# Tuning a nanobody against a Paraburkholderia DUF6984 protein

The target is a DUF6984 family protein from Paraburkholderia, possibly a single domain of it. The site spans several strands and their neighbouring loops, with a mix of hydrophobic, aromatic and charged side chains.

Target sequence: MLRQLTEGETAFIRQIASRLEPADGERLLSDLACARAESQLEDGSLVHFYLDGYVRPAHVGQHTFPFEGRLTDADGAAVCVLLFADPGNRLLELEFLRWADGYLQGPDWATLQIVVKPSPL

Starting nanobody: QVQLQESGGGLVQAGGSLRLSCAASGRDFDRLTIGWFRQAPGKEREFVAAVKIIIGKTYYADSVKGRFTISRDNAKNTVFLQMNSLKPEDTAVYYCAGFYGNRPVRNEEDYEYWGKGTQVTVSS

Predicted starting complex, target first:
Amino acid sequence: MLRQLTEGETAFIRQIASRLEPADGERLLSDLACARAESQLEDGSLVHFYLDGYVRPAHVGQHTFPFEGRLTDADGAAVCVLLFADPGNRLLELEFLRWADGYLQGPDWATLQIVVKPSPL
Amino acid sequence: QVQLQESGGGLVQAGGSLRLSCAASGRDFDRLTIGWFRQAPGKEREFVAAVKIIIGKTYYADSVKGRFTISRDNAKNTVFLQMNSLKPEDTAVYYCAGFYGNRPVRNEEDYEYWGKGTQVTVSS
Repeated sequence: MLRQLTEGETAFIRQIASRLEPADGERLLSDLACARAESQLEDGSLVHFYLDGYVRPAHVGQHTFPFEGRLTDADGAAVCVLLFADPGNRLLELEFLRWADGYLQGPDWATLQIVVKPSPL
Repeated sequence: QVQLQESGGGLVQAGGSLRLSCAASGRDFDRLTIGWFRQAPGKEREFVAAVKIIIGKTYYADSVKGRFTISRDNAKNTVFLQMNSLKPEDTAVYYCAGFYGNRPVRNEEDYEYWGKGTQVTVSS
């Protein structure tokens, strides 16, 4: 069942929006206002967003917003949280990526720091 | 649906080098974890190396640390395994495998997609 976004999810998205070019930030905040969320994996590491009244473009890729969150997991491991957009630059997914081996344990949003996303390997 | 295809295997003398490639077909390549496993005759398949592509985090088996390097092509859906200082003990069929999400990278059971393997033979 679809759910409301958590405070952590909402705050993360707002912080990214504030760092974007004005038009991009406004679009992301508009998406956030009509978004509902659904967790896609049992460890909670992948969240998909549904935007009221929006039909996503079919089968074209995805890209990250140019910022990432850095968090600490419940066991102290480093975690990266990324925000993804669809080809129309609309809010799509949020994913936690754990640096230590294994499943996500419980990321602590209070430890969040936003940085410019480095280029992939 | 992800399809993986290995290439670059062959025969090499001890001390030599080979570079294996794992080409991935399908969407969302950057969100994959790609791992390399190997199986020598009469042995169980064992973990070699992995990369969580989008953040660039790499993992290595102790037996290959310092000799093997996993990397990717920035422009293509391809992961490389550079194998240096090869030993006869490295002789095996090498498989690339992949999964999405956070899972133990060393457990072959957690990998959803598998290539067919490429033979590496290291002669003395």

Residues are numbered sequentially along each chain, not by an antibody scheme. Every structure and every effect on binding here comes from computation rather than experiment. Each variant is built on the current lead, the best design so far, and compared with it.

1. The nanobody's CDR2 residue Lys52 hydrogen-bonds to the backbone of the target's Arg98, while its Ile55 rests on the target's Cys80, Leu97 and Trp99. Is a variant changing lysine 52 to aspartate and isoleucine 55 to tryptophan predicted to bind better? No, it is predicted to be far worse, and no reliable complex emerges. Aspartate cannot donate lysine's hydrogen bond and tryptophan may be too bulky, so either could be responsible.

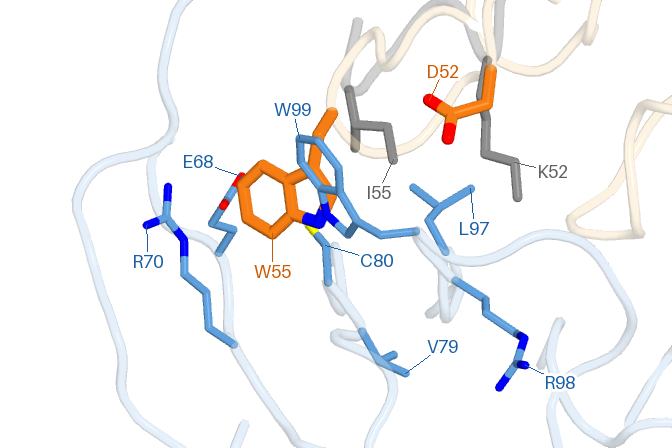
Lysine 52 to aspartate and isoleucine 55 to tryptophan, overlaid on the lead's pose near the target's Arg98 and Trp99, with old side chains gray, new ones orange and target residues blue. The close-ups each come from a single predicted structure, whose polar contacts are dashed; the text follows the consensus of the predictions, so the two can differ.

2. In CDR3, Gly101 grazes the target's Leu41 and Glu95, and Asn102 hydrogen-bonds to the target's backbone at Phe96 and Arg98. What happens if we change glycine 101 to aspartate and asparagine 102 to threonine? Predicted binding falls sharply, with no dependable pose. The new carboxylate may repel the target's Glu95, or threonine may be too short to reach the backbone.

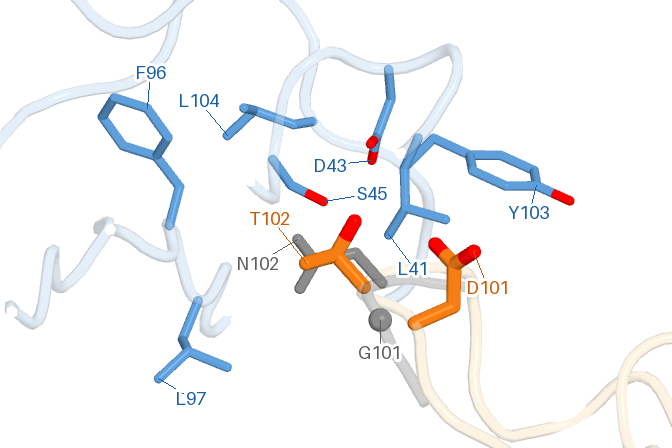
Glycine 101 to aspartate and asparagine 102 to threonine, overlaid on the lead's pose near the target's Leu41 and Phe96.

3. CDR2's Ile54 sits against the target's Leu82, Phe84 and Leu97. What does changing isoleucine 54 to tyrosine do, along with the backbone-binding asparagine 102 to aspartate? It greatly weakens predicted binding and leaves the docking uncertain. Tyrosine may crowd the hydrophobic patch, while aspartate keeps asparagine's shape but lacks its hydrogen-bond donor.

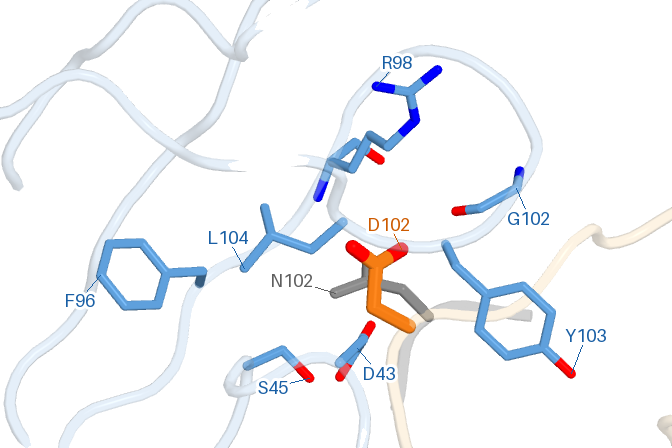
Asparagine 102 to aspartate, overlaid on the lead's pose near the target's Phe96 and Arg98.

4. With Ile54 on that hydrophobic patch, CDR3's Asp110 only brushes the target's Tyr103. Does changing isoleucine 54 to methionine and aspartate 110 to glutamate give a better binder? Yes, it is predicted better, and both substitutions enter the current lead. Met54 keeps isoleucine's partners, and Glu110 hydrogen-bonds to the target's Tyr103. The nanobody's Asn102 also settles against the target's Arg98, though its Ile55 slips off the target's Cys80. Glutamate's longer reach and methionine's flexibility could each contribute.

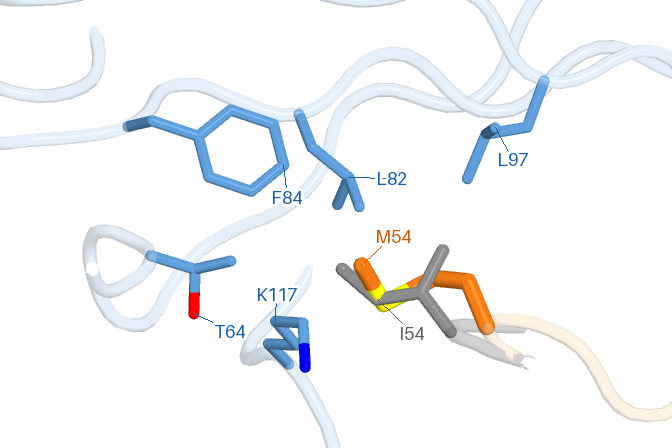
Isoleucine 54 to methionine beside the target's Leu82, Phe84 and Leu97.

5. Lys52 bonds to the target's Arg98 backbone, and CDR3's Pro104 lies against the target's Gly102 and Tyr103. What happens when we change lysine 52 to tyrosine and proline 104 to isoleucine? Modelled binding drops steeply, and no convincing pose remains. A rigid ring may be a poor stand-in for lysine's flexible amine, although the substitution at 104 could also be responsible.

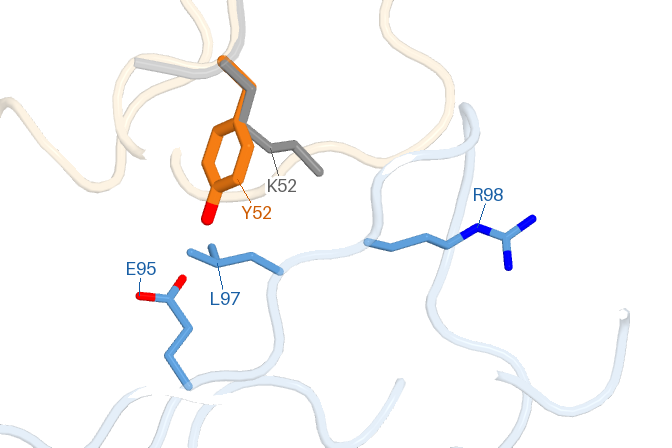
Lysine 52 to tyrosine, overlaid on the lead's pose near the target's Glu95, Leu97 and Arg98.

6. CDR1's Asp30 makes only glancing contact with the target's Gln62. What does changing aspartate 30 to threonine do? Nothing notable: predicted binding holds about steady, and the current lead stays. Thr30 has no lasting contact with the target, suggesting that this position contributes little.

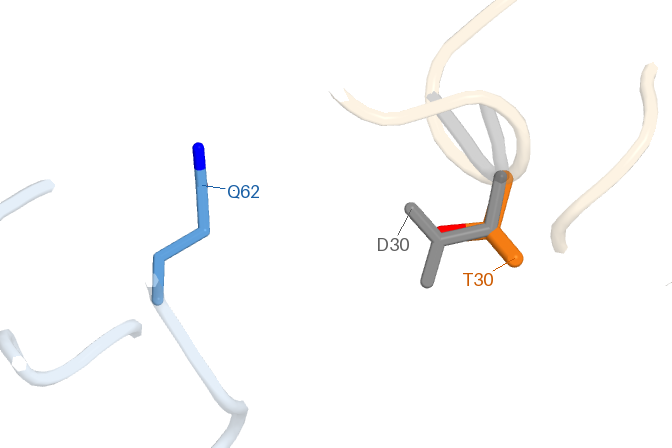
Aspartate 30 to threonine near the target's Gln62.

7. CDR2's Tyr59 hydrogen-bonds to the target's Trp99 backbone and leans on its Asp101, while Pro104 meets the target's Gly102 and Tyr103. Is binding predicted to be better with tyrosine 59 to phenylalanine and proline 104 to arginine? Yes, and both are carried forward. Phe59 gives up the hydrogen bond but lies against the target's Ala100 and Asp101. Arg104 keeps contact with the target's Tyr103, and the nanobody's Arg103 gains a backbone-to-backbone hydrogen bond with the target's Gly102. Removing proline may let CDR3 settle closer, but neither substitution can be credited alone.

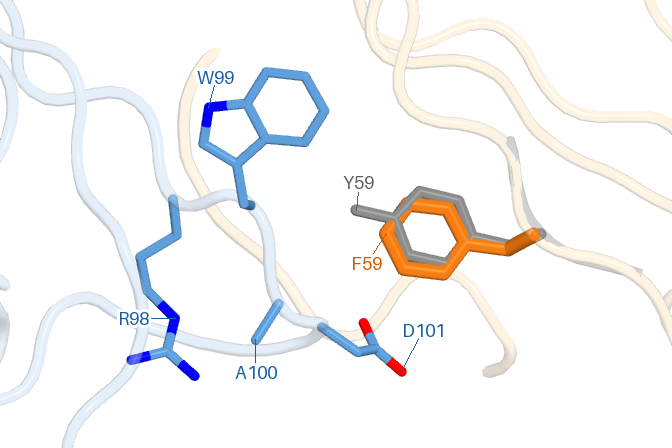
Tyrosine 59 to phenylalanine beside the target's Trp99, Ala100 and Asp101.

8. Phe59 now rests on the target's Ala100 and Asp101. What happens if we change phenylalanine 59 to lysine? Predicted binding decreases greatly. Lys59 hydrogen-bonds to the target's Trp99 backbone, as tyrosine did, but loses the ring's packing. The nanobody's Lys52, Asp28 and Arg103 also lose contacts with the target's Arg98, Gln62 and Tyr103, respectively, though framework Arg72 picks up the target's Leu121. An aromatic ring seems to matter more here than the hydrogen bond.

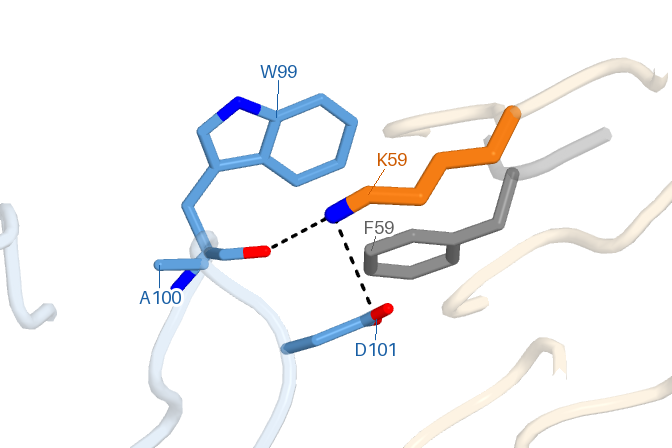
Phenylalanine 59 to lysine beside the target's Trp99, Ala100 and Asp101.

9. Asn102 holds the target's Phe96 and Arg98 backbone, while Arg103 bonds to the target's Gly102 and lies along its Tyr103. What does changing asparagine 102 to arginine and arginine 103 to phenylalanine do? It weakens modelled binding severely, leaving no trustworthy complex. Arginine may not fit asparagine's space, but this pair cannot separate the effects of the two positions.

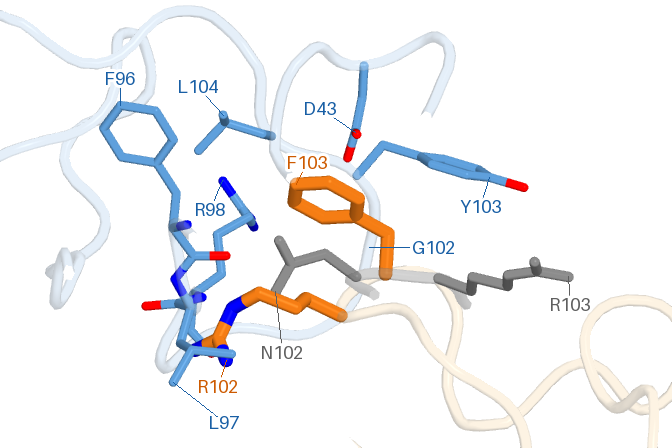
Asparagine 102 to arginine and arginine 103 to phenylalanine, overlaid on the lead's pose near the target's Phe96, Arg98 and Tyr103.

10. Arg103 meets the target's Gly102 through its backbone and the target's Tyr103 through packing. Is the arginine 103 to lysine variant predicted to be the better binder? No, it is predicted comparable, so arginine stays. Lys103 preserves these contacts, probably because it is also long, flexible and positively charged.

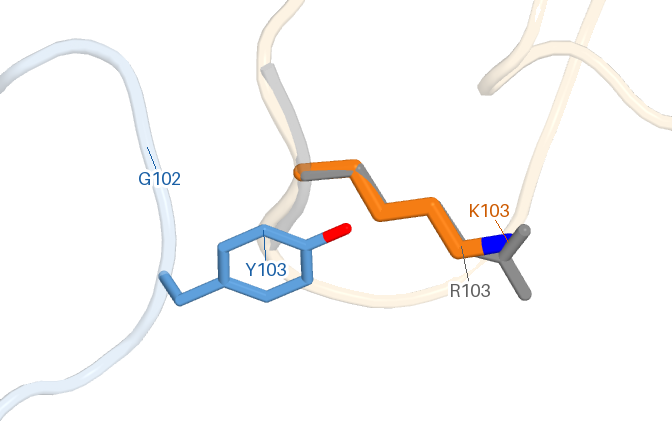
Arginine 103 to lysine beside the target's Gly102 and Tyr103.

11. CDR3's Val105 touches the target's Asp101 and hydrogen-bonds to it through the backbone. What happens when we change valine 105 to leucine? Predicted binding increases, and this variant becomes the current lead. Leu105 keeps those contacts, and the nanobody's Lys52 gains a hydrogen bond to the target's Ala100 backbone. The larger side chain may seat the nanobody more snugly against this loop.

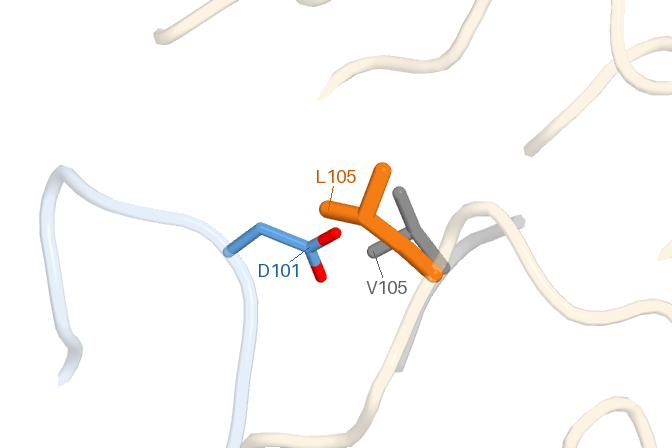
Valine 105 to leucine beside the target's Asp101.

12. CDR1's Arg31 forms salt bridges with the target's Glu93 and Glu95, hydrogen-bonds to its Gln62 and touches its Phe84. Glu110 bonds to and rests on the target's Tyr103. What does changing arginine 31 to tyrosine and glutamate 110 to phenylalanine do? It makes predicted binding much weaker, with no credible pose. Tyrosine cannot form the salt bridges, nor phenylalanine the hydrogen bond, and either loss could matter.

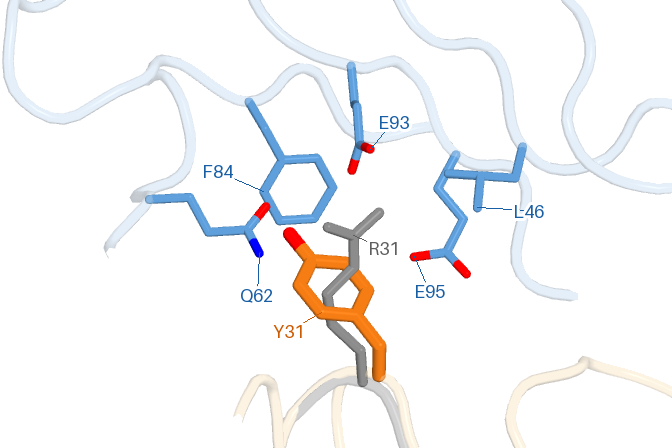
Arginine 31 to tyrosine, overlaid on the lead's pose near the target's Gln62, Glu93 and Glu95.

13. Gly101 skims the target's Leu41 and Glu95, while Asn102 grips the target's backbone and touches its Arg98 and Tyr103. Does changing glycine 101 to proline and asparagine 102 to tyrosine give a better binder? No, it is predicted far worse. Pro101 meets the target's Leu41, but Tyr102 loses the backbone bonds and merely grazes the target's Leu97. The nanobody's Arg103 loses its bond to the target's Gly102, and its Glu110 leaves the target's Tyr103. Proline's stiffness or tyrosine's bulk may displace CDR3.

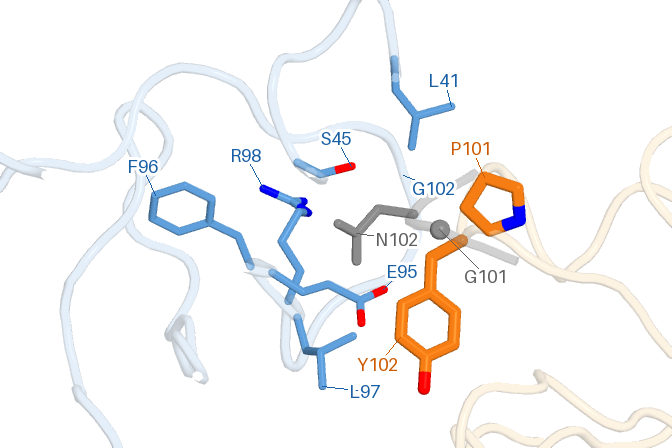
Glycine 101 to proline and asparagine 102 to tyrosine near the target's Leu41, Phe96 and Leu97.

14. In the current lead, Ile55 touches the target's Cys80, Leu97 and Trp99, while Gly101 sits loosely by the target's Leu41 and Glu95. What happens if we change isoleucine 55 to valine and glycine 101 to isoleucine? Predicted binding decreases. Val55 reaches only the target's Trp99. Ile101 contacts the target's Leu41, Ser45 and Glu95, and Asn102 gains a hydrogen bond to that serine. However, the nanobody's Asp28 and Arg31 lose their bonds to the target's Gln62, and its Met54 leaves the target's Phe84. Valine may be too short, or the added bulk at 101 may tilt the nanobody.

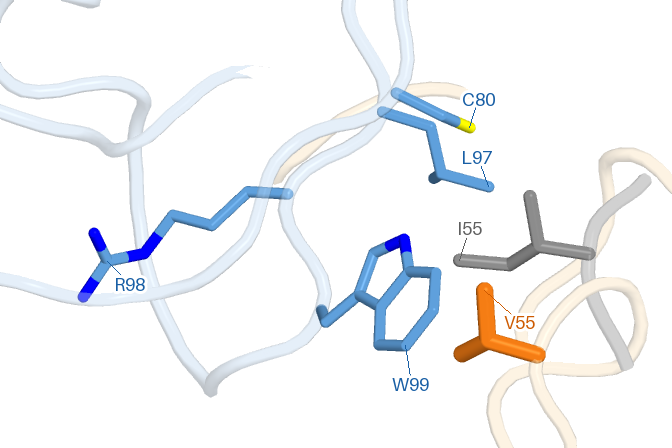
Isoleucine 55 to valine near the target's Cys80, Leu97 and Trp99.

15. Arg103 still bonds to the target's Gly102 and lies along its Tyr103. What does changing arginine 103 to phenylalanine do on its own? It greatly weakens predicted binding, and no reliable pose is found. This substitution may therefore have been enough to undo variant 9. Since lysine is tolerated, the position seems to need flexibility, positive charge or both, though the contacts do not say which.

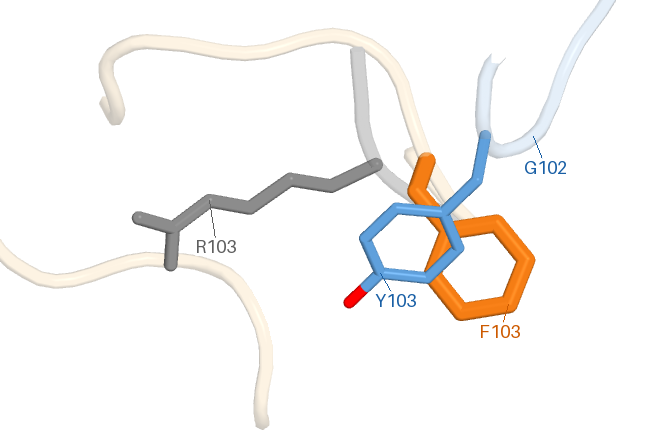
Arginine 103 to phenylalanine, overlaid on the lead's pose near the target's Gly102 and Tyr103.

The best design overall is variant 11, carrying Met54, Phe59, Arg104, Leu105 and Glu110. Its interface is confidently modelled, and it is predicted to bind far better than the starting nanobody.

Final nanobody: QVQLQESGGGLVQAGGSLRLSCAASGRDFDRLTIGWFRQAPGKEREFVAAVKIMIGKTFYADSVKGRFTISRDNAKNTVFLQMNSLKPEDTAVYYCAGFYGNRRLRNEEEYEYWGKGTQVTVSS

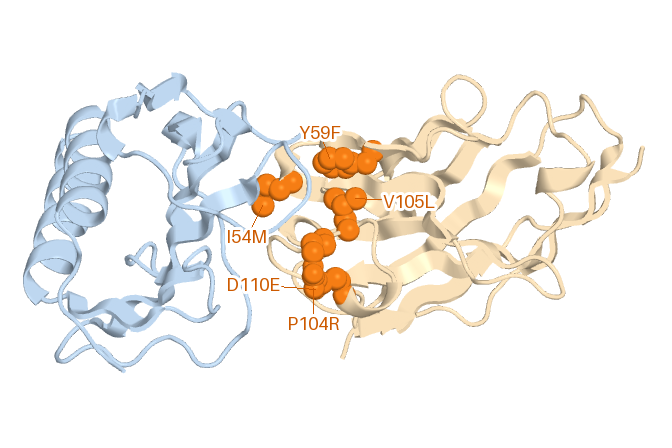
The whole final complex, with the target pale blue, the nanobody pale orange and the side chains that differ from the start as orange spheres.

So what does this target want? The predictions favor a binder that hydrogen-bonds to its backbone from Phe96 to Gly102, as the nanobody's Lys52, Asn102 and the backbone of Arg103 do. Beside these, they favor aliphatic side chains, Met54 and Ile55, over the target's Cys80, Leu82, Phe84, Leu97 and Trp99. The nanobody's Arg31 supplies a positive charge for the target's Glu93 and Glu95, and joins Asp28 in bonding to the target's Gln62.

Around the target's loop from Ala100 to Tyr103, the favored nanobody has an aromatic ring at 59, arginine or lysine at 103, leucine at 105 and glutamate at 110. Its Arg104 lies against the target's Tyr103, and its Arg106 forms a salt bridge with the target's Asp101.

The clearest things to avoid in the nanobody are lysine at 59 and phenylalanine at 103, each predicted to be very costly alone. Replacing Arg31, Lys52, Gly101 or Asn102, shortening Ile55, or putting large rings at 54, 55 or 110 also looks unfavorable, though that evidence comes only from paired substitutions.